Substitutions in a minibinder against a bacterial HIRAN domain-containing protein

Target sequence: MDKKNIIKALVWGMPDKLILPDVVSIQRSETKTSRHKKQGEILYLFRTRVAGLYFYDGYKNIGLFKHKDKVTLVAEPDNPYDWNAIEVFHTRTGIKLGYIPKDKNDALSSLIAGGFKVSGFIVEIISQKADTHQFDDEWRDIIIDIILEM

Starting binder sequence: MTEEQAKKALAILADNSDTLFDFGIPLGENEDGETVLVFGNFTEILTKDEVEKIKKNPKALKEILDQ

Predicted structure:
């Protein structure tokens, strides 16, 4: 209702991409007991590559992953090198993909510490050999969208 | 999700990174030409002075949210 009165999106002082956070509400299932869990709001936050993929088991197992596969974010507050470190796991297989990039992990770490649920899903899987096959699986990336589940 | 929870989440985002995620500052304009801060079900109409503050320094968003 109130949001349908918004006729123009504005972005100032931030990356050039224009984003209004969308609320994706899944129709709540009603039951007589009212014990059925309400579906939460989902807010898109940003898109990122997974950092450090080469060093973890997701690299060699990249063929197991698909577009829209869910990923799980796990904060590592005890990490001696980065208190904001957040691990990324492929949810269905449990395979570690890597980390949220350091330049993007401080706000996510604070959201998790504040009791907010953040997660994500795979948007793109890149696994590309050189045309000459000189560098087996030289270029691999996984791109994910990060969401706030409310 | 309550409006207070959405406002709290936005405040955390505004406070914790100079390299805020690529989503930008979530502003819109309503039918009356007013600038509206929008995040989930949280909305707040901003004054022209507040808009100018954000335009000059995006970190002003945190100060505005604390008011």

The site combined a stretch of exposed target backbone, from Asn5 to Leu10, with a largely hydrophobic surface that included Leu43, Leu45, Leu111, Phe116, Leu148 and Met150. The 67-residue starting binder, the first incumbent, paired its first strand with that backbone and laid its first helix over Leu111 and Phe116. Its second helix met target Trp12. Nothing here was made or assayed, and all structures and binding effects are predictions.

Mutant 1. Ile54Leu left predicted binding about the same, and the incumbent stayed. In the binder's second helix, isoleucine had rested against target Trp12, whereas leucine only grazed it, suggesting that this contact mattered little.

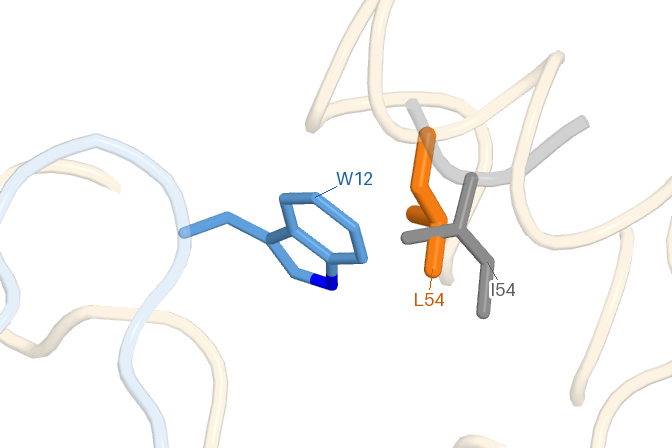
Ile54Leu beside target Trp12, with the old side chain gray, the new one orange and target residues blue. Only one of the repeated predictions is pictured each time, with dashes for its possible hydrogen bonds; the text follows the consensus of the predictions, so the two can differ.

Mutant 2. Met1Ala+Leu27Met+Ile45Thr was predicted to bind better and became the incumbent. Binder Ala1 still touched target Met150. In the first strand, Met27 kept the backbone hydrogen bond to target Leu10 but lost contact with Trp12, while position 45 stayed off the interface. The binder shifted, and no single substitution could be credited.

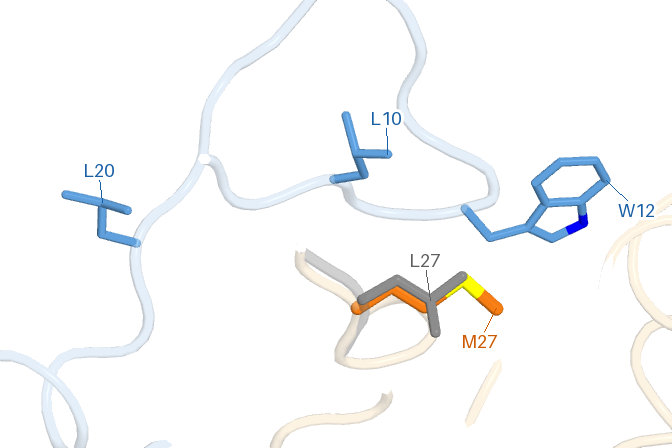
Leu27Met with target Leu10, Trp12 and Leu20.

Mutant 3. Asn16Gln came out behind in the prediction and was dropped. In the first helix, asparagine had touched target Asp106 and Ala107, but glutamine kept only Ala107. The longer amide probably fitted less well, despite new contacts elsewhere with target Lys4 and Asn5.

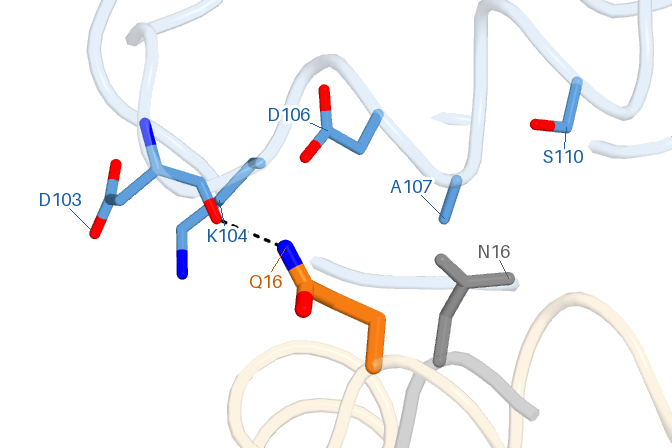
Asn16Gln with target Asp106, Ala107 and Ser110.

Mutant 4. Asn41Gln made no clear predicted difference and was not kept. The binder's loop asparagine had only brushed target Glu41, while glutamine hydrogen-bonded to both Glu41 and Lys3. Binder Asp22 also came near target Asp103, and that repulsion may have offset any gain.

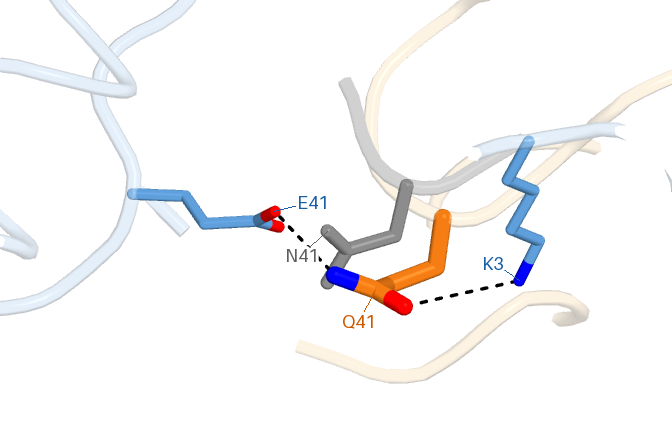
Asn41Gln with target Lys3 and Glu41.

Mutant 5. Pro26Phe was a better predicted binder and became the incumbent. Neither residue consistently touched the target, but the binder moved: its Lys8 gained a hydrogen bond to the backbone of target Gly114, and its Asn16 one to Ser110, while some other contacts lapsed. Proline lacks a backbone NH and suits strands poorly, so replacing it may have let the first strand settle differently.

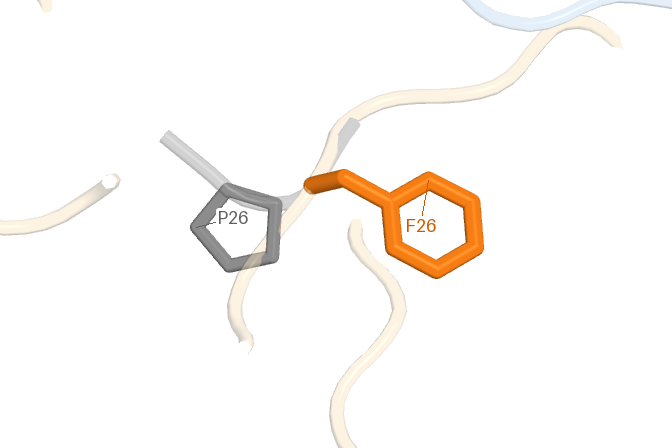
Pro26Phe, with no target residue near enough to draw.

Mutant 6. Ala1Met+Met27Leu+Thr43Glu had a strongly negative predicted effect and was discarded. The binder could not be placed reliably. In the incumbent, Ala1 had touched target Glu41 and Met150, Met27 had paired with Leu10, and Thr43 had skimmed Lys3. Two substitutions restored starting residues, which cast suspicion on the new glutamate without isolating it.

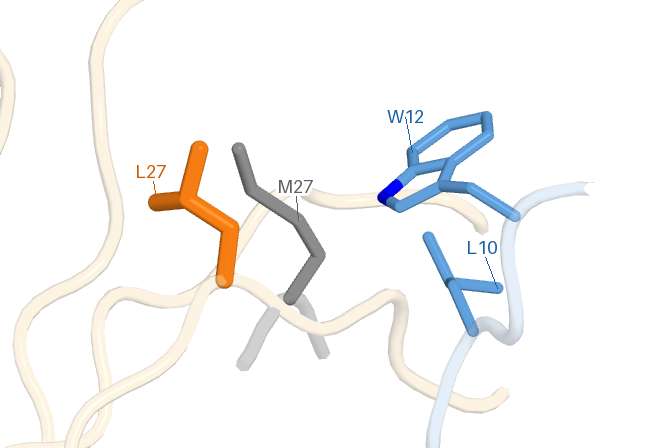
Met27Leu, overlaid on the incumbent's pose, with target Leu10 and Trp12.

Mutant 7. Thr43Val came out level in the prediction and was not adopted. Exchanging a hydroxyl for a methyl in the third strand replaced a faint contact with target Lys3 by a hydrophobic one with Ile6. The hydroxyl seemed dispensable.

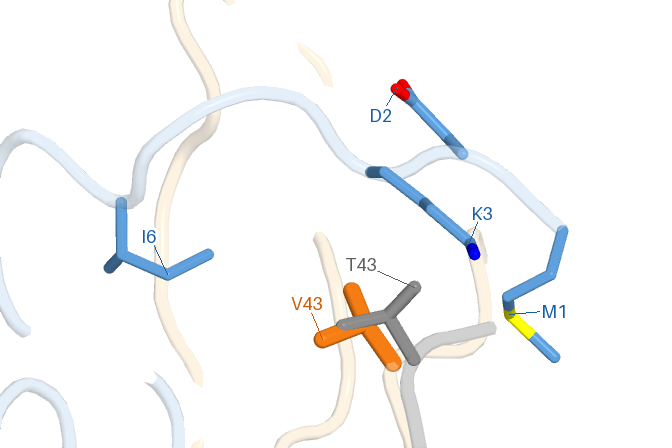
Thr43Val with target Lys3 and Ile6.

Mutant 8. Ala9Leu+Gly24Tyr was predicted to bind far worse and was dropped. No dependable complex emerged. Binder Ala9 had sat against target Phe116, and loop residue Gly24 had made a backbone hydrogen bond to Leu45. Both lay close against the target, so either larger side chain might have crowded the interface.

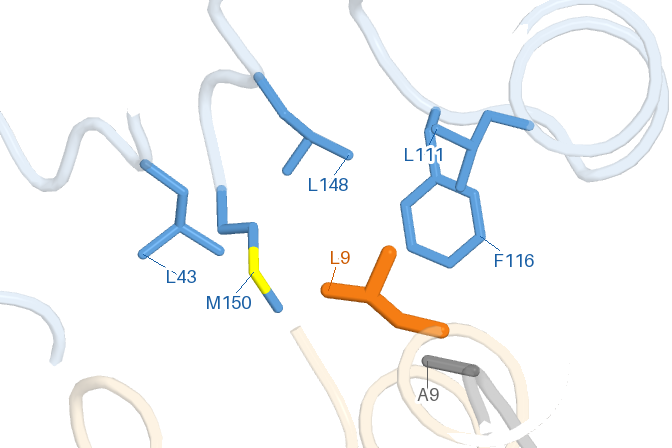
Ala9Leu with target Leu43, Leu111, Phe116, Leu148 and Met150.

Mutant 9. Lys8Thr+Phe39Ile fell far behind in the prediction, and the incumbent stayed. The binding position became uncertain. Binder Lys8 had lain along target Phe116 and hydrogen-bonded to Gly114, while Phe39, in the second strand, had covered Leu43, Leu148 and Met150. The shorter, branched replacements may have lacked the reach, though their effects were not separated.

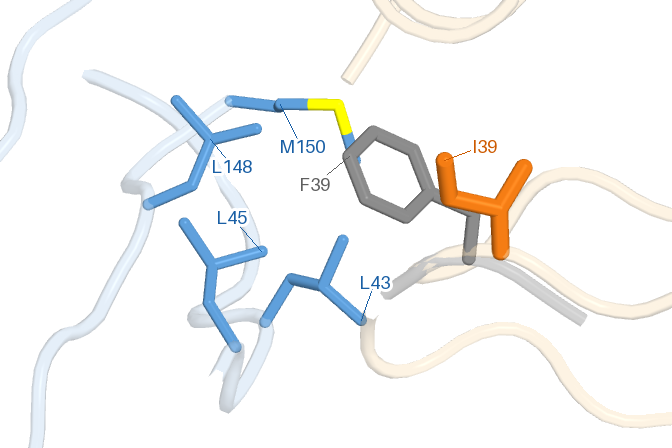
Phe39Ile with target Leu43, Leu45, Leu148 and Met150.

Mutant 10. Ile25Val+Glu44Leu was predicted to strengthen binding and became the incumbent. Neither position, one in a loop and one in the third strand, held a lasting target contact before or after. Binder Gln5 now reached target Met150, and Asn16 gained a backbone hydrogen bond with Ala107, so the benefit was probably indirect.

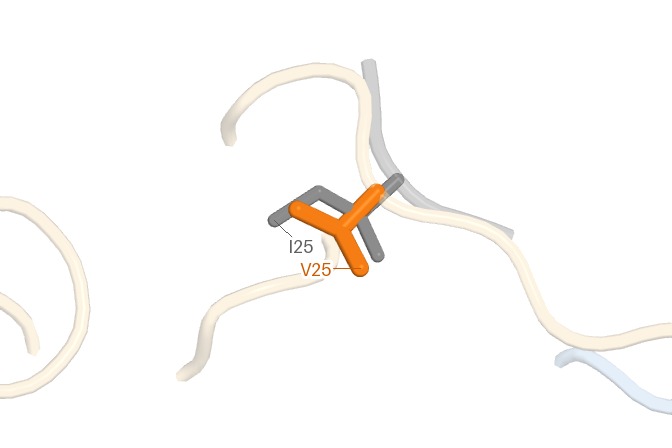
Ile25Val, with no target residue within drawing range.

Mutant 11. Phe21Val+Asn41Asp was a poorer predicted binder and was not kept. Loop residue Phe21 had leaned on target Val11, whereas valine only brushed Trp12 and Met14. Binder Asn41, by now hydrogen-bonded to target Lys3 and Glu41, became an acid beside Glu41 and lost the Lys3 bond. Reduced packing, charge repulsion or both could have been responsible.

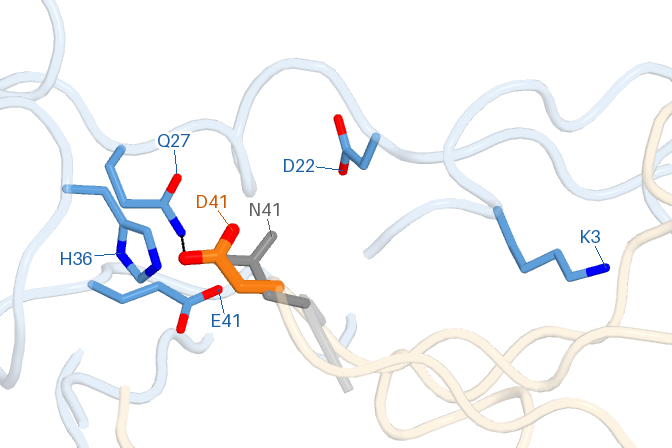
Asn41Asp with target Lys3 and Glu41.

Mutant 12. Leu13Glu+Phe26Leu+Glu29Asp was predicted to weaken binding sharply and was discarded. The prediction gave no trustworthy arrangement. In the incumbent, Leu13 had met target Leu111, Phe26 had come to touch Met14, and Glu29 had formed a salt bridge with Lys8. Burying a charge against Leu111 was a plausible cause, but shortening the other side chains could also have contributed.

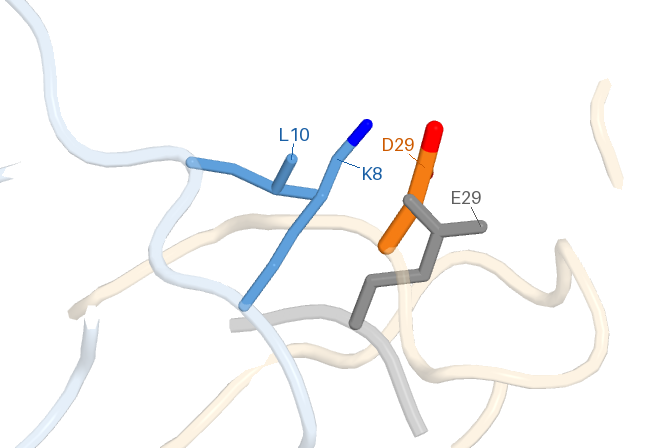
Glu29Asp, overlaid on the incumbent's pose, with target Lys8 and Leu10.

Mutant 13. Val38Tyr had a roughly neutral predicted effect and was not carried forward. In the second strand, valine had touched target Ile6, while tyrosine met Leu20 instead. That contact may have compensated for losses elsewhere, including the salt bridge from binder Asp22 to target Lys104.

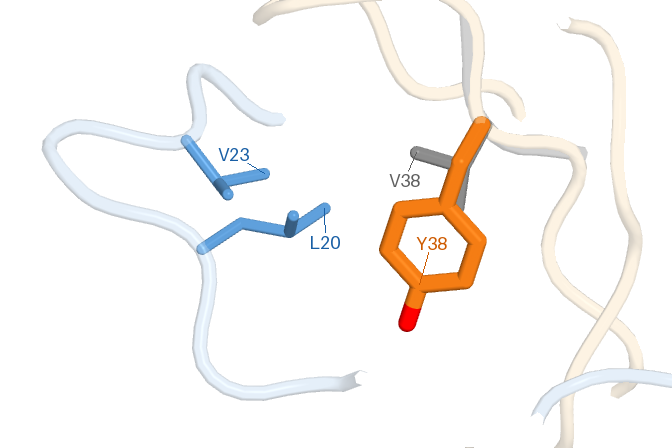
Val38Tyr with target Leu20 and Val23, the incumbent overlaid on the new pose.

Mutant 14. Phe21Met+Gly24Ala+Glu29Arg was a much poorer predicted binder and was dropped. Binder Met21 lost target Val11, while Ala24 kept the backbone bond to Leu45 and added contact with Tyr44 and Leu45. Arg29 lost both the salt bridge and the backbone bond to target Lys8. Placing a positive charge by that lysine may have loosened the strand pairing, although the substitutions were not tried separately.

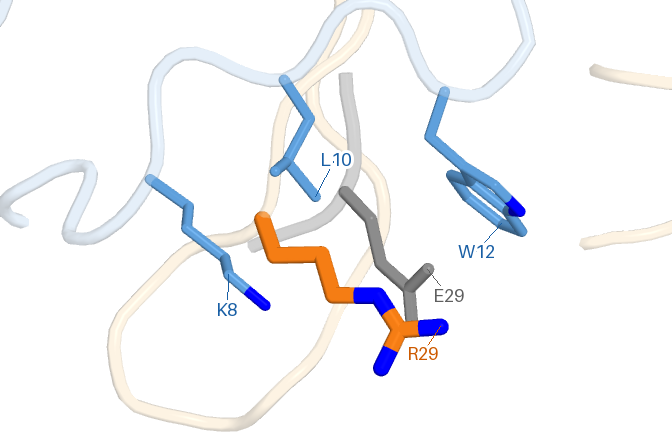
Glu29Arg with target Lys8, Leu10 and Trp12.

Mutant 15. Phe23Trp was predicted to bind about equally well, and the incumbent stayed. The larger ring in this binder loop kept target Phe46, Lys104 and Ala107 and added Leu45 and Leu108. Binder Asn16 and Asp22 lost polar contacts, perhaps cancelling the extra packing.

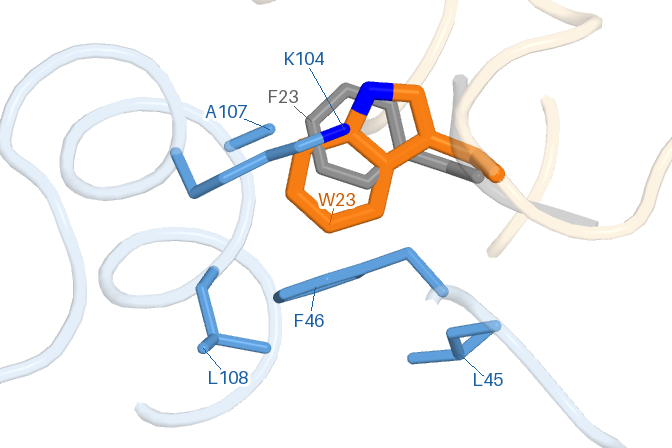
Phe23Trp with target Leu45, Phe46, Lys104, Ala107 and Leu108.

Mutant 16. Thr35Glu produced no appreciable predicted change and was not kept. This second-strand position lost its contact with target Leu10, and binder Glu29 lost its salt bridge to target Lys8. Neither interaction appeared essential.

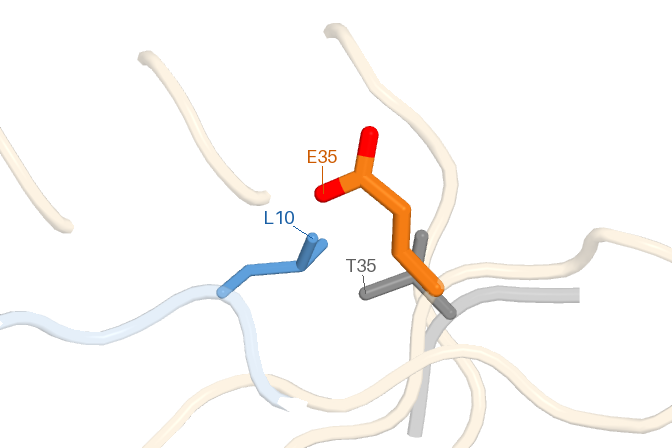
Thr35Glu with target Leu10.

Mutant 17. Ala1Tyr+Glu31Asn came out far behind in the prediction and was discarded. Binder Tyr1 added target Leu43 to its contacts, and Asn31 kept the backbone bond to target Asn5. These local contacts did not explain the result. The terminal ring may have displaced the binder, since Phe39 lost target Leu148 and Asp22 its salt bridge to Lys104.

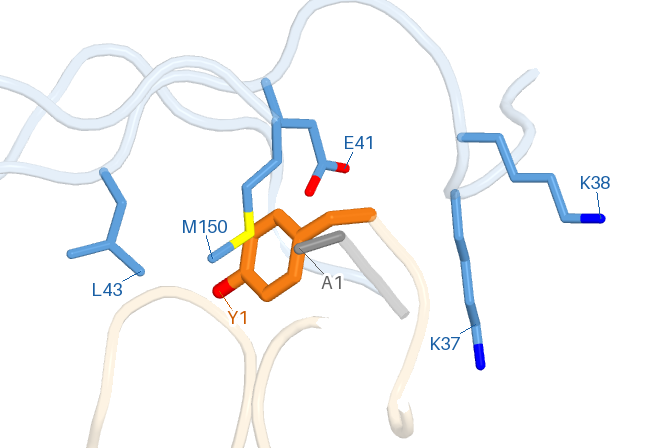
Ala1Tyr with target Glu41, Leu43 and Met150.

The best design was mutant 10, carrying Met1Ala+Ile25Val+Pro26Phe+Leu27Met+Glu44Leu+Ile45Thr. It was predicted to bind far better than the starting binder, with a confidently modelled interface.

Final binder sequence: ATEEQAKKALAILADNSDTLFDFGVFMGENEDGETVLVFGNFTLTLTKDEVEKIKKNPKALKEILDQ

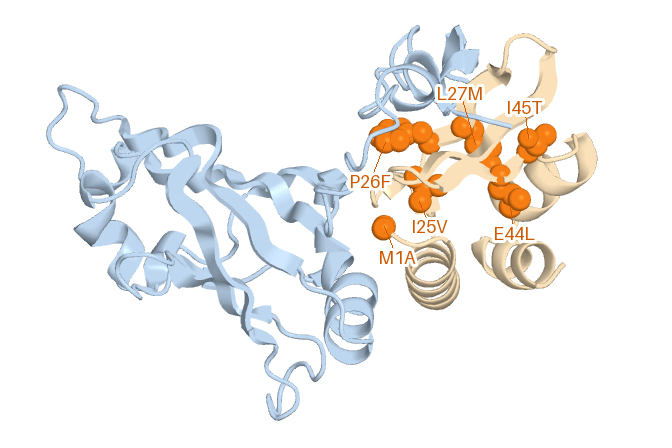
The final complex, with the target pale blue, the binder pale orange and the substituted side chains as orange spheres.

The predictions favored a binder whose residues 27, 29 and 31 paired with the target backbone from Asn5 to Leu10, with Gly24 bonding to target Leu45. Phenylalanine was preferred to proline at binder position 26. Hydrophobic side chains carried much of the rest: binder Ala9, Ile12 and Leu13 over target Leu111 and Phe116, Phe39 over Leu43, Leu148 and Met150, Phe21 at Val11, and either phenylalanine or tryptophan at position 23 against Phe46. The polar positions suited asparagine over glutamine at 16, a neutral amide at 41, lysine at 8 and glutamate at 29.

The changes to avoid, inferred only from combined substitutions, were added bulk at binder positions 1, 9 and 24, loss of the rings at 21 and 39, acids at 13 and 41, and a positive charge at 29. Extra contacts at a substituted residue often brought no predicted gain, while the favored mutants seemed to act through how the whole binder sat on the target.